Interviewer: What surface does this minibinder cover on its target, the ArnR1-like winged helix-turn-helix domain-containing protein from Candidatus Nitrosotenuis uzonensis?

The target sequence is MINVTNGSKIGMEIMVRLANALFTHHSIKKIHLYFYSRTNWHSFERHMDLLIKNGHVECKTIEKDEGYFLTESGREVLEHLLKFHEKIRKNSSVIQVL

The starting binder is MNELFRIMQDWANDRDSARTVLRKAERFFERLASSDLSGFPPENREFIDQFRRELRRFNRRNQSDESALELLLGLGQAFLSLFLSRMAAEEALA

Backbone model:
Amino acid sequence: MINVTNGSKIGMEIMVRLANALFTHHSIKKIHLYFYSRTNWHSFERHMDLLIKNGHVECKTIEKDEGYFLTESGREVLEHLLKFHEKIRKNSSVIQVL
Amino acid sequence: MNELFRIMQDWANDRDSARTVLRKAERFFERLASSDLSGFPPENREFIDQFRRELRRFNRRNQSDESALELLLGLGQAFLSLFLSRMAAEEALA
């Protein structure tokens, strides 16, 4: 696979893991989302800041706990990103079956 | 919605073939590379130019399905990289 990450610090696999966690849980605490990301804390915060700054994720306090939620725009963008990635994965598996 | 994102969705939703999408992507990156990139970090500028060259090489040579999938994955990564710099990318194309 071509390595196209050259210092951008945003990873496709990291974003996919975050998206899957956000779709699976209506509300998810920061520490759990961090564990699902499987990256270091600095990288995790950068990915979340990107999602929050662009209005795809909101952070809200519910019953004294901090929770992260997908916005409507976040659902749209990340749903399509996951679909794109899944199509790549399926086609890569078919090609490698030989 | 971002033009690069729409190009990605054309493939993901089976509206365009991989070849058509990668030709659209080449045109997008040609315009981006020719714009004012001063708002991009140096690493993003180098990535934009390198990816543009890889797209051009593929589109001139009608490469394998494996090469097409690698470039499509690269397109997704490019979207994420420019997502962090979304305002700068839109300004550069303006």

Designer: A largely hydrophobic, helical surface edged with polar side chains. The binder's first helix lies against target Val77, His80, Phe84 and Lys87. Its fourth helix runs from target Ile95 past Met12 to Leu50. Every structure and outcome here is computed, and nothing is measured.

Interviewer: Does Leu72Pro+Leu84Ile reduce the binder's predicted affinity?

Designer: Yes, sharply, and no reliable pose emerges. Binder Leu72 originally grazes target Phe84 and Ile88, while binder Leu84 rests on target Leu50. Proline lacks a backbone NH and probably disrupts the fourth helix, though isoleucine could contribute.

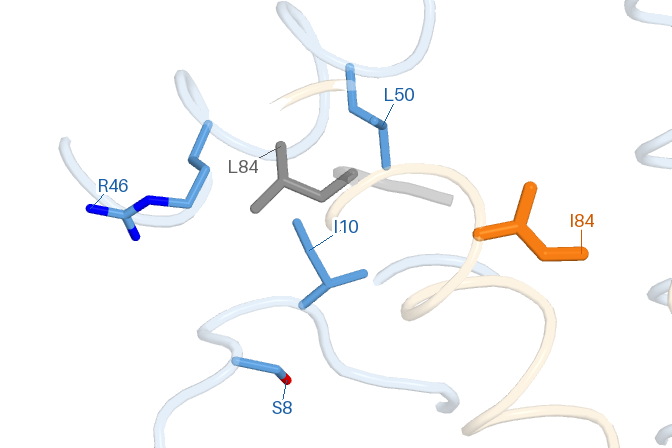
Leu84Ile overlaid on the earlier pose near target Ile10 and Leu50, with the old side chain gray, the new one orange and target residues blue. These views use one predicted model apiece and draw its polar contacts as dashes; the text follows the consensus of the predictions, so the two can differ.

Interviewer: Is Phe47Arg+Gln77Glu expected to bind more strongly than the current lead, our starting design?

Designer: No, about equally. Binder position 47 loses target Val4. Binder Glu77 still touches target Met12, but gives up glutamine's hydrogen bonds to the backbone of target Ile10 and Met12. New contacts elsewhere, including binder Leu72 against target Phe84, may compensate.

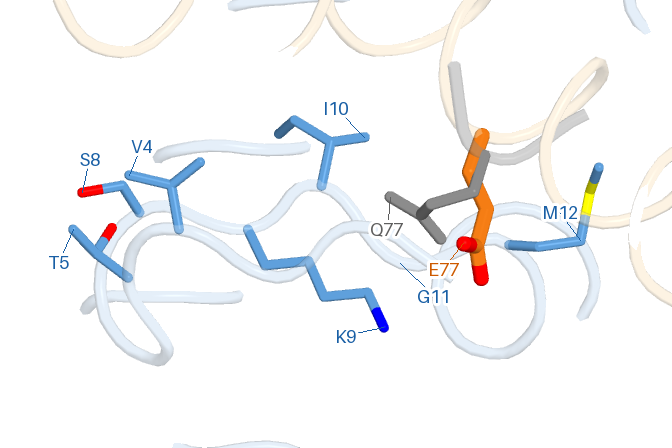
Gln77Glu beside target Val4, Ile10 and Met12.

Interviewer: With Glu70Asp+Leu84Lys, does the modelled hold change?

Designer: Yes, it weakens greatly. Binder Asp70 loses target Ile2, and binder Lys84 leaves target Leu50, only brushing Asn54. A positive charge may be unwelcome near target Lys53, but either substitution could be responsible.

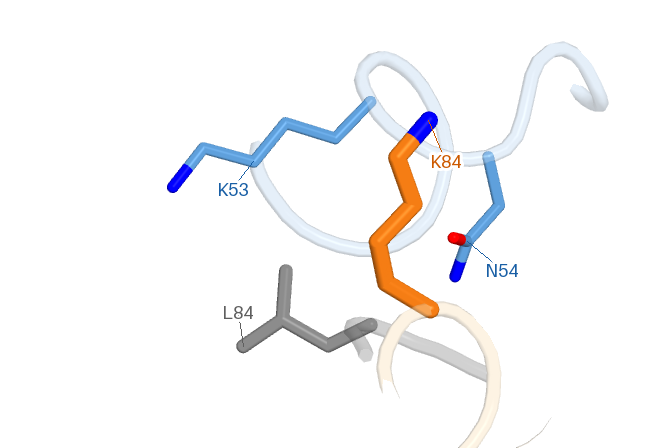
Leu84Lys near target Lys53 and Asn54, with the old binder overlaid.

Interviewer: Does Leu71Asp+Leu80Met lower the computed affinity?

Designer: Yes, drastically, leaving no dependable pose. In the lead, binder Leu71 touches target Ile2, and binder Leu80 nestles among target Ile10, Met12, Met15 and Leu81. Putting a charge at one hydrophobic contact and reshaping another could each be costly.

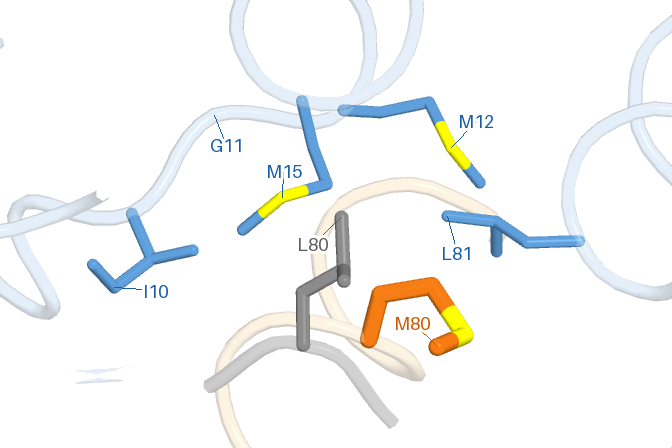
Leu80Met overlaid on the earlier pose among target Ile10, Met12, Met15 and Leu81.

Interviewer: Is Asn13Asp+Gln77Glu a stronger binder in the predictions?

Designer: No, equivalent. Binder Asp13 turns a hydrogen bond with target Lys83 into a salt bridge, while binder Glu77 again loses the bonds to the target backbone. A gain may offset a loss, or both may matter little.

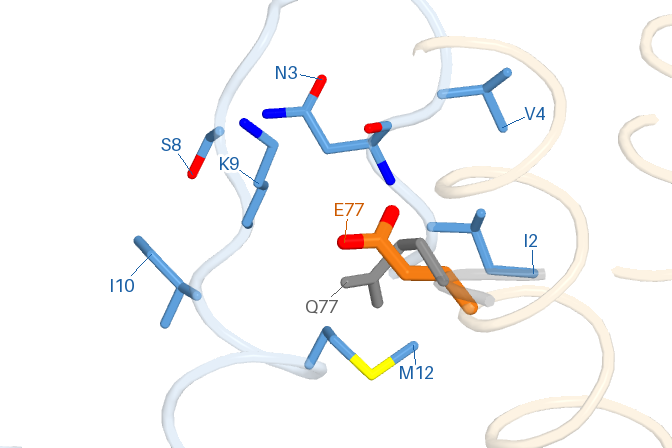
Gln77Glu near target Ile2, Val4 and Met12.

Interviewer: Does Met1Leu+Leu69Val alter the expected grip?

Designer: Yes, it loosens considerably. Binder position 1 has no stable contact either way. Binder Val69 keeps target Asn91 but loses Ile95, which binder Glu66 picks up. Valine's shorter reach and poorer fit to helices are plausible causes.

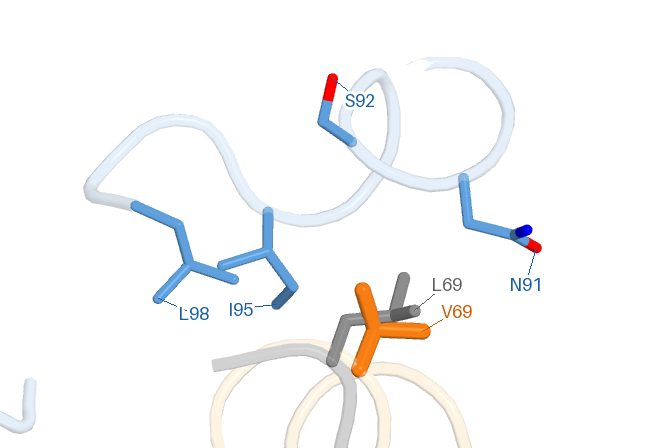
Leu69Val beside target Asn91 and Ile95.

Interviewer: Does Leu73Met+Phe83Tyr cost any predicted affinity?

Designer: No, it stays about level. Binder Met73 lies against target Ile88 as leucine does, apparently an adequate hydrophobic replacement. Binder Tyr83 skims target Asn54 and His56, where phenylalanine has no steady partner, without evident benefit.

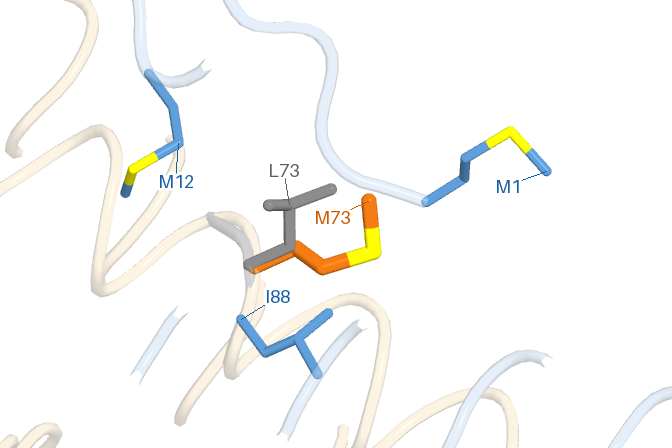
Leu73Met near target Met12 and Ile88.

Interviewer: Is Met8Tyr+Phe47Arg modelled as stronger than the current lead?

Designer: No, far weaker, with no trustworthy pose. The original binder residues, Met8 and Phe47, meet target Phe84 and Val4 respectively. Since Phe47Arg is tolerated in an earlier mutant, suspicion falls on tyrosine, whose rigid ring may not fit where flexible methionine does.

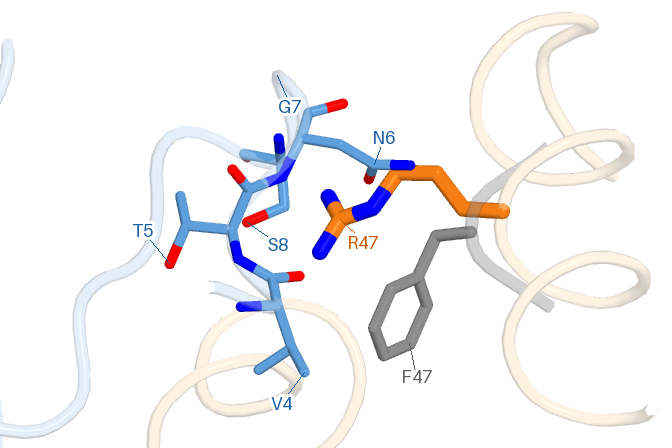
Phe47Arg overlaid on the earlier pose near target Val4 and Gly7.

Interviewer: If we swap in Met1Asn+Leu84Glu, is the computed hold any different?

Designer: Not really. Binder position 1 still has no regular partner, and binder Glu84 keeps target Leu50, presumably through its aliphatic stem. So this site can accommodate a negative charge.

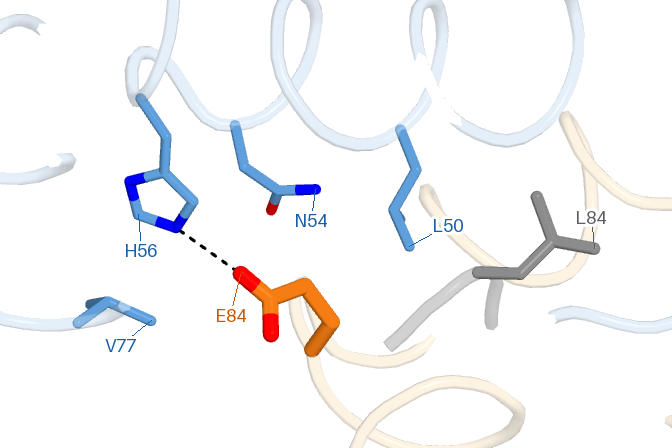
Leu84Glu near target Leu50, Asn54 and His56, with the old binder overlaid.

Interviewer: Does Asp14Ser+Glu70Met reduce the expected affinity?

Designer: No, it leaves it much as is. Binder Ser14 replaces the salt bridge to target Lys87 with a hydrogen bond, and binder Met70 loses target Ile2. Neither the bridge nor that contact seems essential.

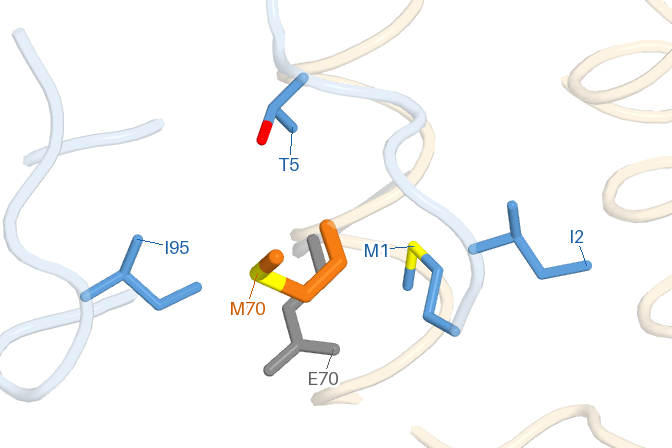
Glu70Met near target Met1 and Ile2.

Interviewer: Is Phe47Ser+Leu72Pro predicted to bind more tightly?

Designer: No, much more weakly, and its placement is uncertain. Serine removes the binder ring that covers target Val4, and proline again interrupts the helix facing target Phe84 and Ile88. Both proline mutants fare alike, which suggests backbone damage without isolating it.

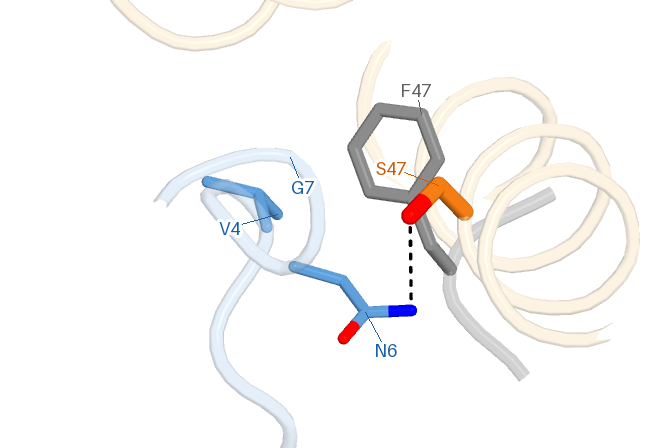
Phe47Ser near target Val4, Asn6 and Gly7.

Interviewer: Does Glu54Ala+Leu84Tyr change the modelled hold?

Designer: Yes, it holds on better and becomes the current lead. Where leucine rests only on target Leu50, binder Tyr84 also reaches target Ile10, Met15, Leu51, Asn54 and His56, hydrogen bonding to that histidine. A large ring with a polar tip seems to suit this partly hydrophobic pocket. Binder position 54 makes no steady contact before or after, though alanine might help the helix.

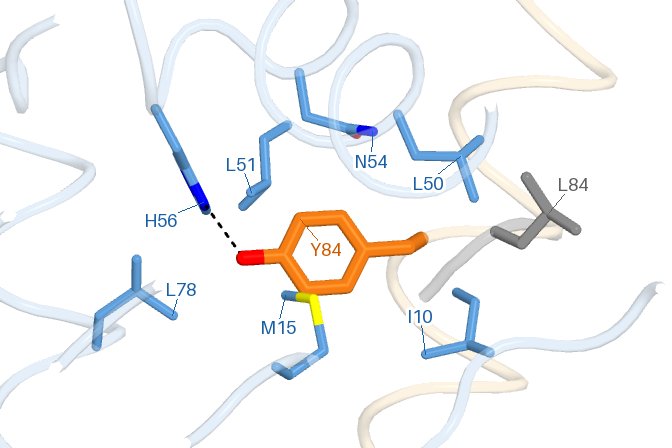
Leu84Tyr among target Met15, Leu50, Leu51, Asn54 and His56.

Interviewer: Does Glu66Val+Leu69Asn lower that lead's predicted affinity?

Designer: Yes, it does. Binder Val66 loses a faint touch on target Ile95. Binder Asn69 trades packing against target Asn91 and Ile95 for a hydrogen bond to the backbone of target Ile88. As with valine at 69, leucine's nonpolar reach appears to be missed.

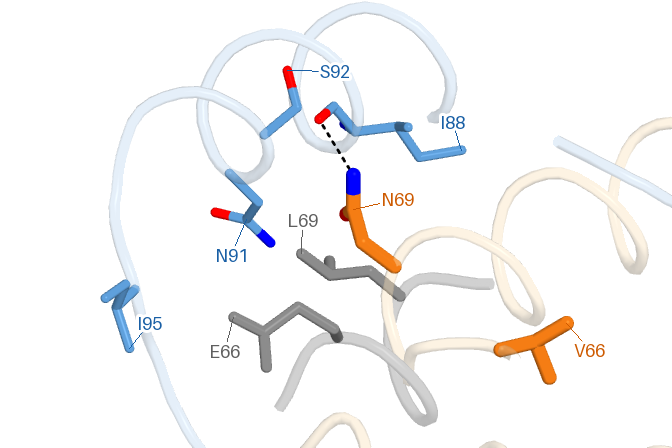
Leu69Asn and Glu66Val near target Ile88, Asn91 and Ile95.

Interviewer: Is Trp11Asp+Phe47Met stronger by computation?

Designer: No, far weaker, and it sits differently. Binder Trp11 covers target Phe84, Lys87 and Ile88, with a backbone hydrogen bond to Lys87. Aspartate keeps none of this, and binder Met47 loses target Val4. Replacing the broad indole with a small charged group is the likelier cause.

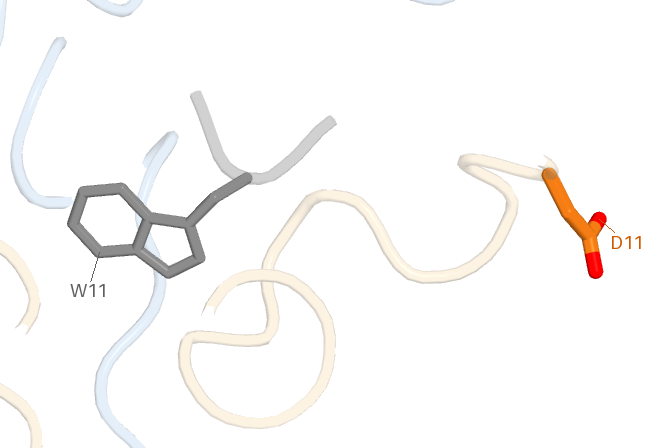
Trp11Asp with the old binder overlaid and no target residue near enough to draw.

Interviewer: Would Phe5Ala+Glu70Asp be expected to hold differently?

Designer: Yes, less well. Binder Ala5 cannot span target Val77 and His80 as phenylalanine does, and binder Leu69 loses target Ile95. Binder position 70 touches target Met1 with either acid, so the missing ring is my suspect, although Glu70Asp also appears in an earlier weakened mutant.

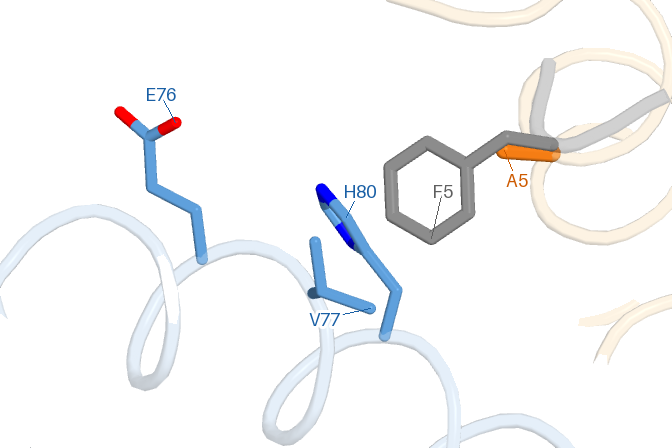
Phe5Ala near target Val77 and His80.

Interviewer: Does Asp14Gly+Tyr84Leu reduce the modelled affinity?

Designer: Yes, and the pose shifts. Binder Gly14 loses target Lys87, while binder Leu84 gives up the pocket packing, making only a backbone hydrogen bond with target His56. That supports tyrosine's value, but glycine's flexibility could hurt too.

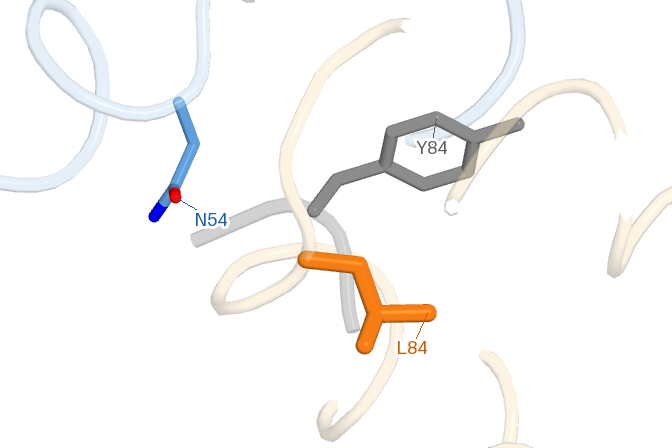
Tyr84Leu near target Asn54, with the old binder overlaid.

Interviewer: Is Trp11Tyr+Leu73Tyr a stronger predicted binder than the current lead?

Designer: Yes, stronger, so it takes over. Binder Tyr11 retains target Phe84 and Lys87, gives up Ile88, and adds a hydrogen bond to Asn91. Binder Tyr73 also releases target Ile88 but stays on Met12 and hydrogen bonds to Glu13. Both rings keep hydrophobic packing while reaching a polar neighbor, which may explain the gain, though I cannot divide the credit.

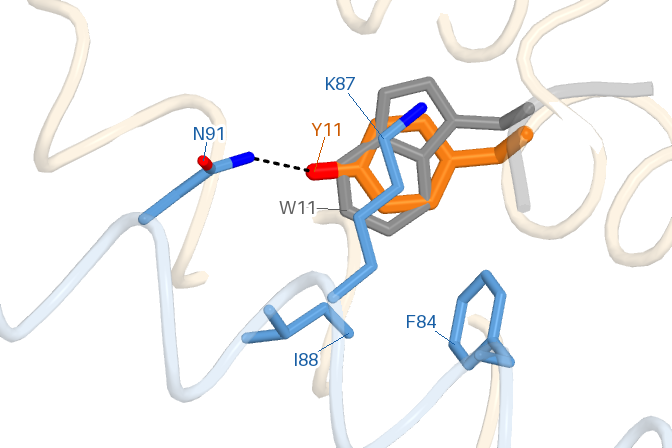
Trp11Tyr beside target Phe84, Lys87 and Asn91.

Interviewer: With Tyr11His+Tyr84Phe, does the computed hold change?

Designer: Yes, it slips badly. Binder His11 still meets target Phe84 and Lys87 but loses the hydrogen bonds to Lys87 and Asn91. Binder Phe84 keeps target Leu50, Leu51 and His56 and shifts toward Val77 and Leu78, losing the hydrogen bonds to Asn54 and His56. Rings alone seem insufficient, at one site or both.

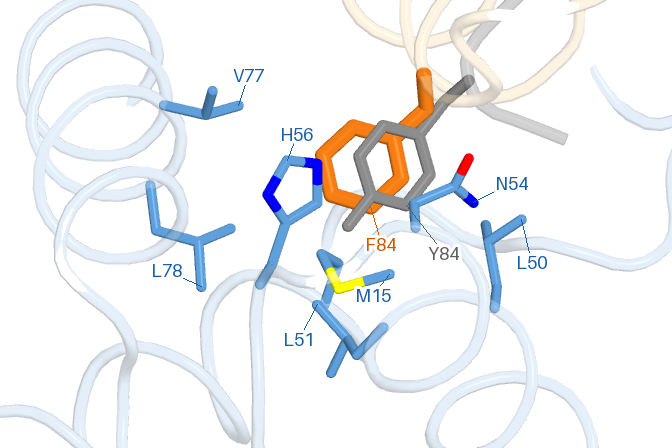
Tyr84Phe among target Leu50, Leu51, His56, Val77 and Leu78.

Interviewer: Which design comes out best overall?

Designer: The one carrying Trp11Tyr+Glu54Ala+Leu73Tyr+Leu84Tyr, predicted to bind far better than the start, with a confidently modelled interface.

Its sequence is MNELFRIMQDYANDRDSARTVLRKAERFFERLASSDLSGFPPENREFIDQFRRALRRFNRRNQSDESALELLYGLGQAFLSLFYSRMAAEEALA

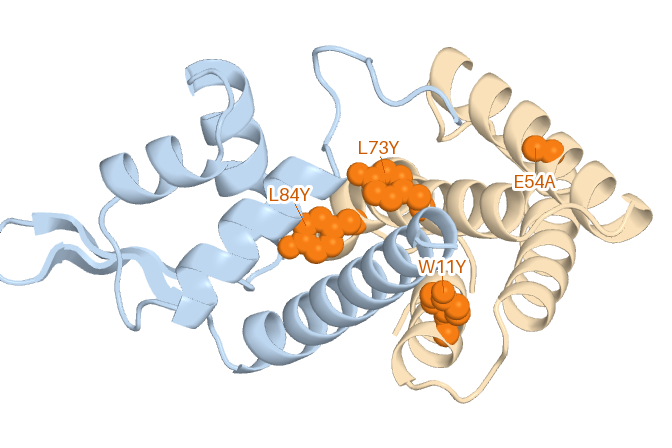
The final complex, with the target pale blue, the binder pale orange and side chains that differ from the start as orange spheres.

Interviewer: So what does this target want from a binder?

Designer: The predictions favor hydrophobic packing with hydrogen bonds at its edges. That means tyrosine at binder position 84 for the pocket around target Leu50 and His56, at 11 for target Phe84 and Asn91, and at 73 for target Met12 and Glu13. They favor keeping binder Phe5 over target Val77 and His80, Met8 against target Phe84, Leu69 against target Ile95, and Leu80 against target Ile10, Met12 and Met15. Binder positions 13, 14 and 77 accept some polar alternatives.

Because the substitutions come in pairs, individual blame remains an inference. Still, the predictions argue against proline in the fourth helix, shrinking binder residues 5, 11 or 69, a bulky ring at 8, aspartate at 70 or 71, lysine at 84, and removing the hydroxyls at 11 and 84 together.